# A nanobody at the surface of thioredoxin

The starting design is a nanobody modelled against thioredoxin from Negativicoccus succinicivorans. All structures and binding outcomes here come from computation rather than measurement.

Target sequence: MANITEITTAQEFESEVKSEKGAVLVDFWASWCGPCKMITPVVDKLAEEYAGKIKVVKVNVDEGGDLAGQMDVMGVPSLIFFQNGEEVKRIVGNRPDELKAAFAEYAK

Starting nanobody: QVQLVESGGGLVQAGGSLRLSCAASGFTLSTYAAYWYRQAPGKEREWVAAIYARDGYTEYADSVKGRFTISRDNAKNTVYLQMNSLKPEDTAVYYCYVQGRKRYWGQGTQVTVSA

Co-folded model of the target and the binder:
Amino acid sequence: MANITEITTAQEFESEVKSEKGAVLVDFWASWCGPCKMITPVVDKLAEEYAGKIKVVKVNVDEGGDLAGQMDVMGVPSLIFFQNGEEVKRIVGNRPDELKAAFAEYAK
Amino acid sequence: QVQLVESGGGLVQAGGSLRLSCAASGFTLSTYAAYWYRQAPGKEREWVAAIYARDGYTEYADSVKGRFTISRDNAKNTVYLQMNSLKPEDTAVYYCYVQGRKRYWGQGTQVTVSA
Repeated sequence: MANITEITTAQEFESEVKSEKGAVLVDFWASWCGPCKMITPVVDKLAEEYAGKIKVVKVNVDEGGDLAGQMDVMGVPSLIFFQNGEEVKRIVGNRPDELKAAFAEYAK
Repeated sequence: QVQLVESGGGLVQAGGSLRLSCAASGFTLSTYAAYWYRQAPGKEREWVAAIYARDGYTEYADSVKGRFTISRDNAKNTVYLQMNSLKPEDTAVYYCYVQGRKRYWGQGTQVTVSA
């Protein structure tokens, strides 16, 4: 999976997301999550399409539960865009059209 | 103490309707996404419906879309699953689920749909 980094810890979140100068999408998901299974192919396609423009990071909430709590993730999927280490948009639930629009917006 | 309690299950003929309730205590349900799952004998637990916290966006598994409706009553701290046009294939134990910092499952309520 090119251009997708999987993390579980706050330390990894700091280095892979908060310290990143450009745009980062953080995808909070779980294996039991039906809507996550529906949006995952869309996320994977967009990660490939926007390689070099938007960094994609994934957090499995079953392994990174402390991190999900720290980010106030209150449902999955939660798709959170960061720019220069600051959250700029949060998409909760399987919303492929909104996700595609956000990728185009934050790739600039 | 966080608790989720499902109710409203029972025996119903094919084509009939049931409304399941999931009452939450120990936390504010509307803060979190809530999910309905079901498990038929000998099968894995499968997702049925979701309702999300912010805008109340709802999603459904293809097998129930158009027949089931998830909803929330914030005043009663309760999530509902309205099940219409029930089929024998809908027979299962139905579970309410909330993902916060911890995973919270209810005890389940049995729905049996007879031909």

Residues are numbered sequentially along each chain, not by an antibody scheme. The binder's CDR1 lies along the target loop carrying Met74 and Val76, while CDR2 meets the stretch from Val92 to Arg95. Binder residues from CDR1, CDR3 and the framework surround the target's Trp32, and the binder's Trp47 rests on a neighbouring helix.

## 1. Glu59Tyr

The binder's Glu59, in CDR2, touches target Pro35 and Asn94, hydrogen-bonding to both the backbone and side chain of the latter. With Glu59Tyr, the binder is predicted to bind far less readily. Tyrosine keeps the packing and backbone bond but loses the side-chain bond, and binder Tyr57 loses its own bond to Asn94. The bulky ring probably disturbs this polar corner.

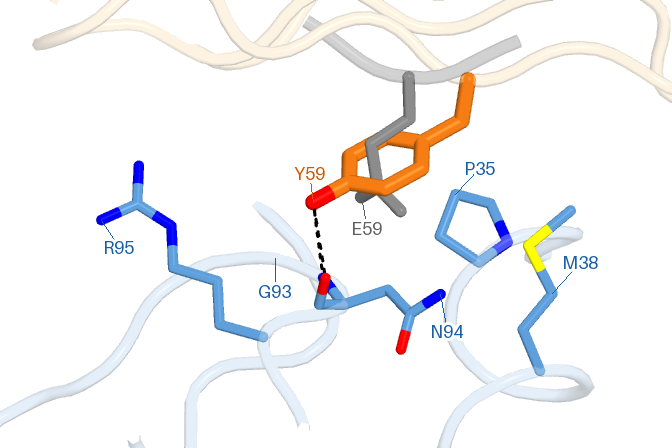
Glu59Tyr beside target Pro35 and Asn94, with the old side chain gray, the new one orange and target residues blue. Each close-up shows one of several predicted models, with close polar atoms joined by dashes; a bond that most other predictions lack is treated as absent in the text.

## 2. Arg103Gln

In CDR3, the binder's Arg103 forms a salt bridge with target Asp62. The computed verdict on Arg103Gln is roughly neutral. Glutamine hydrogen-bonds to the same aspartate, suggesting that an uncharged partner suffices. The starting design remains the running best.

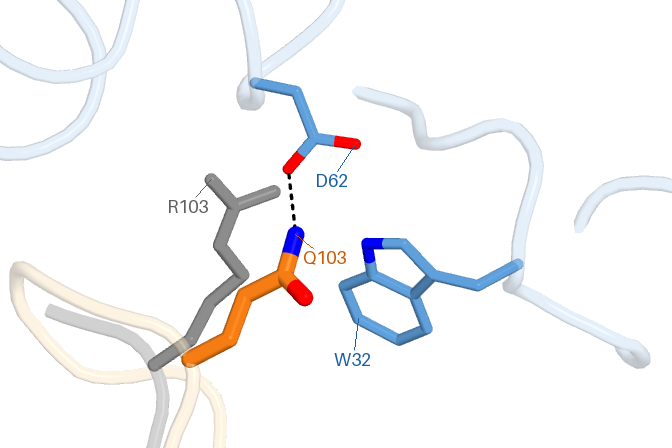
Arg103Gln near target Trp32 and Asp62.

## 3. Arg54Lys

The binder's Arg54, in CDR2, only grazes target Arg90. In the Arg54Lys variant, predicted recognition is essentially intact. Lysine makes no lasting contact, so this peripheral position seems to contribute little. The edit is not kept.

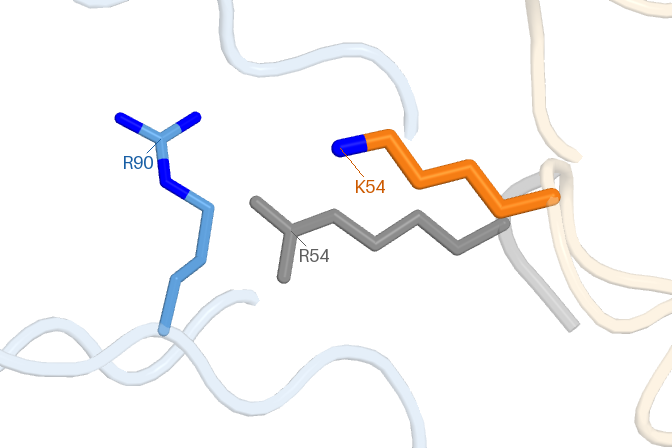
Arg54Lys near target Arg90.

## 4. Tyr32Trp

The binder's Tyr32, in CDR1, lies against target Met74. Given Tyr32Trp, the binder is expected to bind more readily, and this variant becomes the running best. Tryptophan touches the same methionine. Elsewhere, binder Tyr52 gains packing on target Val76 and binder Tyr57 on Gly93, while binder Glu59 loses its side-chain bond to Asn94. A subtle reseating may help, but the contacts give no clear explanation.

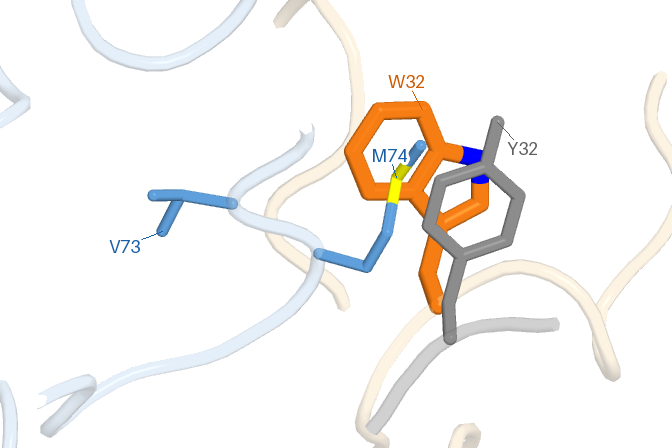
Tyr32Trp beside target Val73 and Met74.

## 5. Tyr35Phe

The binder's Tyr35, in CDR1, presses against target Trp32 and hydrogen-bonds to the backbone of Val76. Tyr35Phe is computed to be strongly destabilizing for binding. Phenylalanine loses both interactions and merely brushes target Pro35 and Val76. Since only a hydroxyl is removed, that group probably anchors the ring as well as satisfying a polar backbone group.

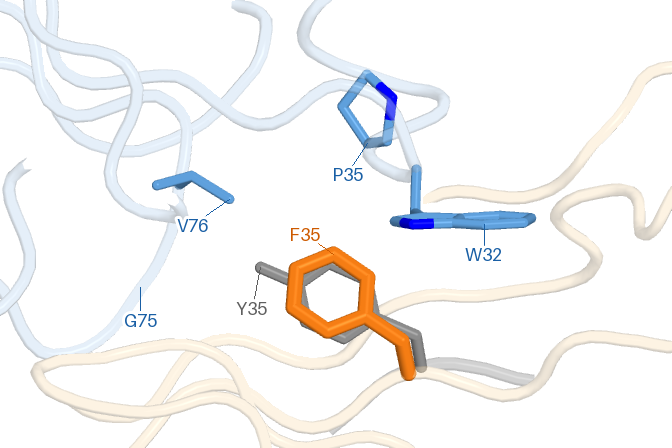
Tyr35Phe among target Trp32, Pro35, Gly75 and Val76.

## 6. Tyr35Ala

Tyr35Ala removes both the ring that meets target Trp32 and the hydroxyl that reaches Val76. Predicted recognition is much poorer. The complex cannot be placed with confidence, so no new contacts can be described. Both substitutions point to a need for the whole tyrosine, which stays.

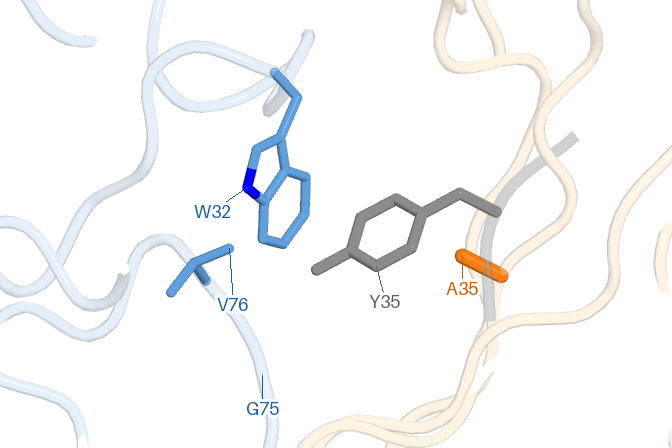
Tyr35Ala near target Trp32, Gly75 and Val76.

## 7. Trp32Val

The binder's own Trp32 rests on target Met74. After Trp32Val, the binder is predicted to bind about as before. Valine still reaches the methionine, and binder Glu59 adds contact with target Gly93. Ring size therefore seems not to explain the earlier gain, and a nonpolar contact may be enough. The running best keeps tryptophan.

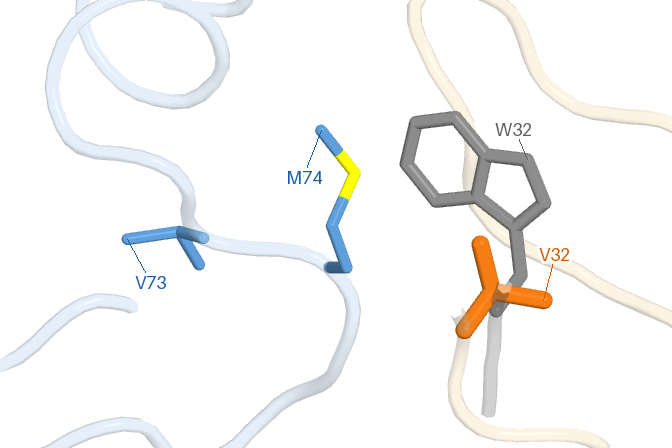
Binder edit Trp32Val beside target Val73 and Met74.

## 8. Tyr97Phe

In the running best, the binder's Tyr97, in CDR3, both packs against target Trp32 and hydrogen-bonds to it. Tyr97Phe is computed to stabilize binding and is carried forward. The hydrogen bond disappears while the ring contact survives. A hydroxyl must shed water to enter an interface, and this one may not repay that cost, unlike the one at binder position 35.

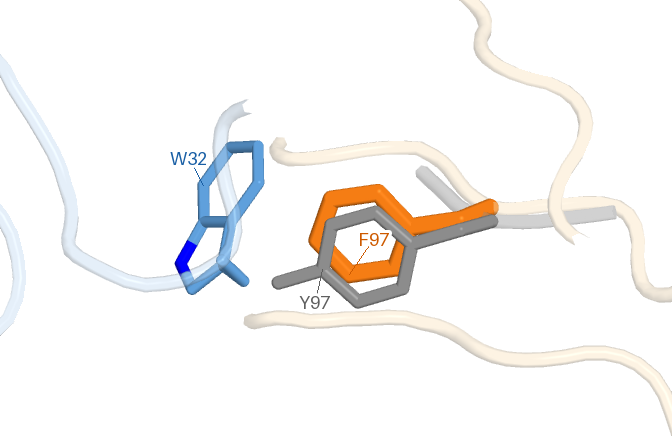
Tyr97Phe beside target Trp32.

## 9. Gln99Phe

The binder's Gln99, also in CDR3, touches only target Trp32. In the Gln99Phe variant, predicted recognition is better, giving a new running best. Phenylalanine keeps that contact and reaches target Val61, Val73, Met74, Gly75 and Val76. These form a largely nonpolar hollow, which a broad ring probably fills better than a polar amide does.

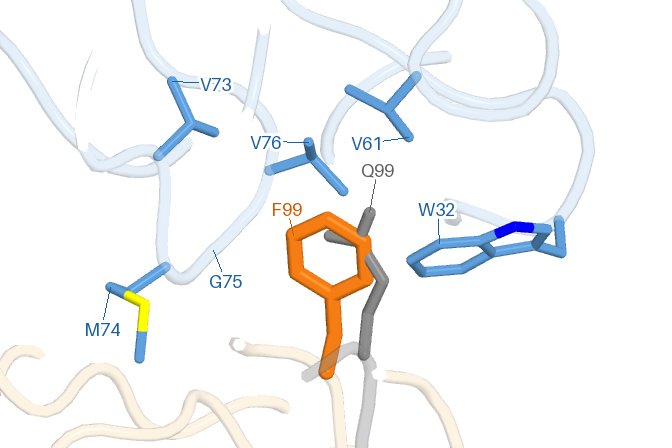
Gln99Phe among target Trp32, Val61 and the loop from Val73 to Val76.

## 10. Phe99Tyr

The binder's Phe99 spans target Trp32, Val61 and the loop from Val73 to Val76. With Phe99Tyr, the binder is expected to bind much as before. Tyrosine retains all these contacts except Val76, and binder Arg54 settles against target Arg90. The hollow appears to tolerate a hydroxyl without rewarding it, and phenylalanine stays.

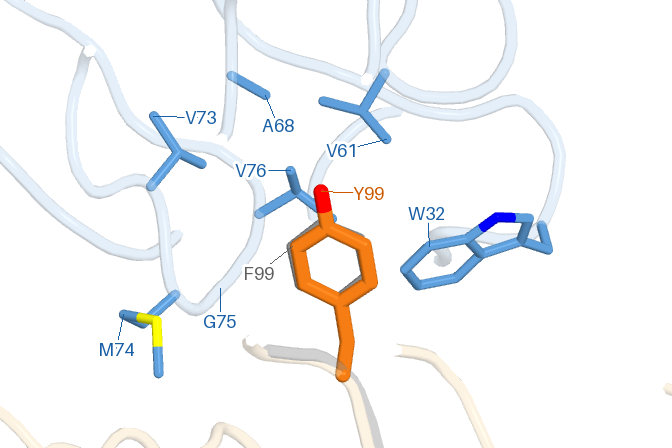
Phe99Tyr among target Trp32, Val61, Ala68 and Val73 to Val76.

## 11. Tyr52Ile

The binder's Tyr52, in CDR2, hydrogen-bonds to the backbone of target Val76 and lies against Val76, Val92 and Gly93. The computed verdict on Tyr52Ile is destabilizing. Isoleucine touches Gly75 and Val92 but cannot make the bond. Binder Arg54 finds target Asp72 and Met74, while binder Asp55 loses its salt bridge to Arg95 and Glu59 lets go of Asn94. Tyrosine, which is retained, probably holds CDR2 in register.

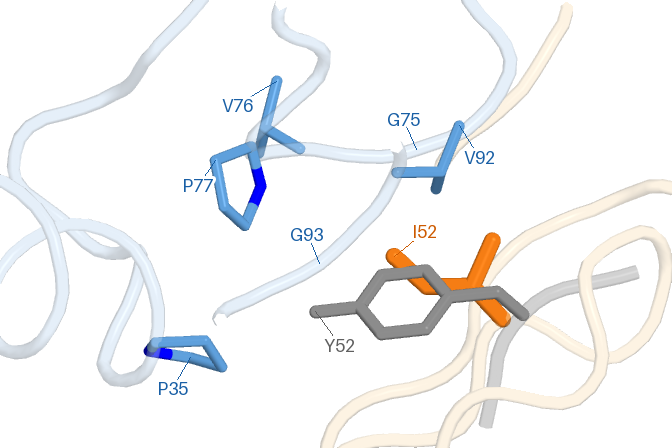
Tyr52Ile near target Gly75, Val76, Val92 and Gly93.

## 12. Phe99Leu

Phe99Leu replaces the binder ring that fills the hollow beside target Trp32 with a branched aliphatic chain. Predicted recognition is poorer. Leucine reaches Trp32, Gly75 and Val76 but misses Val61, Val73 and Met74, and binder Tyr52 and Tyr57 lose some packing. Hydrophobicity alone seems insufficient without the reach of an aromatic ring, so phenylalanine remains.

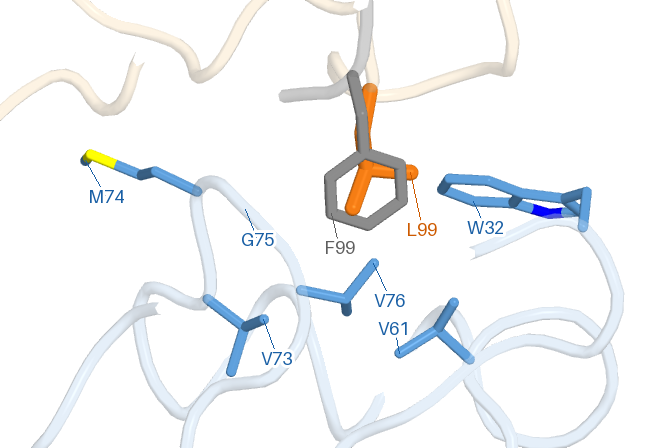
Phe99Leu among target Trp32, Val61 and Val73 to Val76.

## 13. Arg103Gln

The binder's Arg103 still pairs with target Asp62, and Arg103Gln is now tried on the current running best. The binder is predicted to bind about as readily as before. A hydrogen bond again replaces the salt bridge, reinforcing the inference that the charge is dispensable. Arginine is left in place.

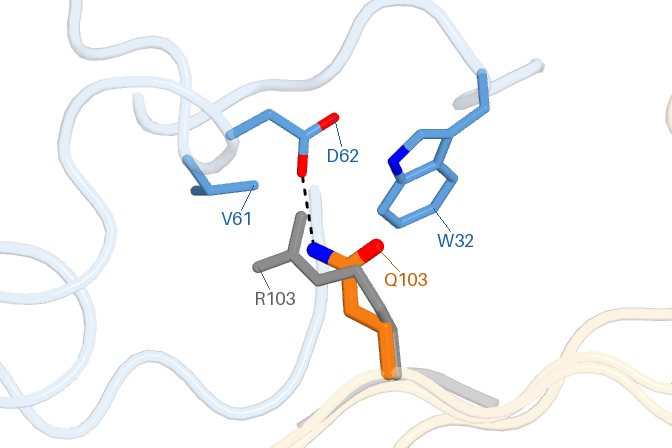
Arg103Gln near target Trp32, Val61 and Asp62.

## 14. Ala33Val

The binder's Ala33, in CDR1, makes a backbone-to-backbone hydrogen bond with target Met74. Ala33Val is computed to destabilize binding severely. Valine preserves the bond and adds contact with target Gly75, but binder Tyr52 loses both its bond and its packing to Val76. Despite some new contacts elsewhere, the extra bulk probably pushes that tyrosine off its site.

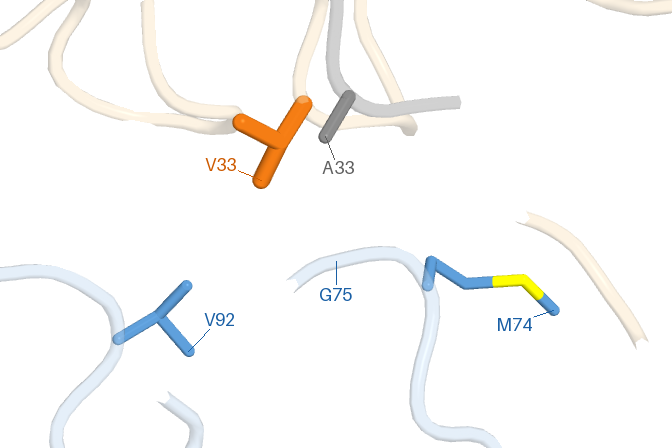
Ala33Val beside target Met74, Gly75 and Val92.

## 15. Ala33Asp

Ala33Asp puts a carboxylate on the binder residue whose backbone pairs with target Met74. Predicted recognition is far poorer. Aspartate touches target Gly75, but the backbone bond is gone. Binder Tyr52 again loses Val76, and binder Tyr35 leaves target Trp32. Both larger side chains seem to crowd this spot, and burying a charge may add to the cost. Alanine stays.

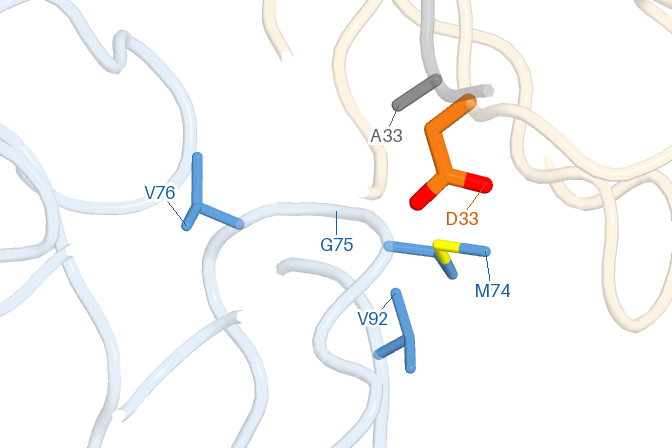
Ala33Asp near target Met74, Gly75, Val76 and Val92.

## 16. Asp55Asn

The binder's Asp55, in CDR2, forms a salt bridge with target Arg95. With Asp55Asn, the binder is expected to bind about as before. Asparagine hydrogen-bonds to the backbone of target Val92 instead, and binder Arg54 contacts Arg90. One polar interaction apparently stands in for another, and the running best is unchanged.

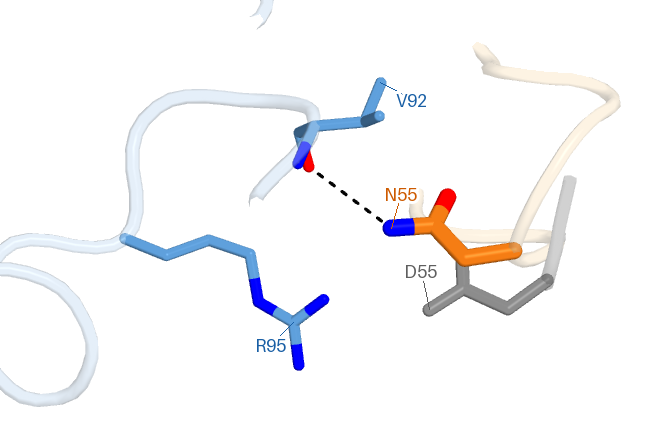
Asp55Asn near target Val92 and Arg95.

## The resulting design

The best design overall carries Tyr32Trp, Tyr97Phe and Gln99Phe. Its predicted binding is far better than that of the starting nanobody, and its interface is modelled with confidence.

Final nanobody: QVQLVESGGGLVQAGGSLRLSCAASGFTLSTWAAYWYRQAPGKEREWVAAIYARDGYTEYADSVKGRFTISRDNAKNTVYLQMNSLKPEDTAVYYCFVFGRKRYWGQGTQVTVSA

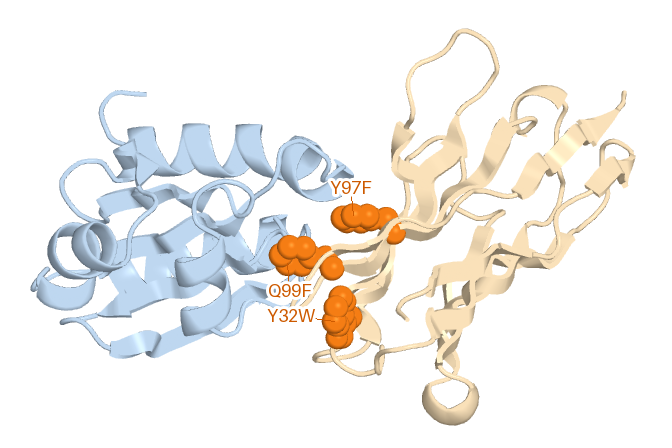
The final complex, with the target pale blue, the binder pale orange and the side chains that differ from the start as orange spheres.

## What this target wants from a binder

The predictions favor aromatic packing around the target's Trp32, together with hydrogen bonds to the backbone of its Met74 and Val76. On the binder, that means tyrosine at 35 and 52, phenylalanine at 97, and phenylalanine or tyrosine at 99 to fill the nonpolar hollow. Position 33 is best left as alanine, and glutamate suits 59, facing target Asn94. Tryptophan or valine serves at binder position 32. The framework's Tyr37 and Trp47 also contact the target, but they are untested.

The edges are more forgiving, since either salt bridge can give way to a hydrogen bond with little predicted change. The edits to avoid, by these predictions, are those that remove the tyrosines bonded to target Val76, add bulk or charge at binder position 33, put tyrosine at 59, or shrink the ring at 99 to leucine.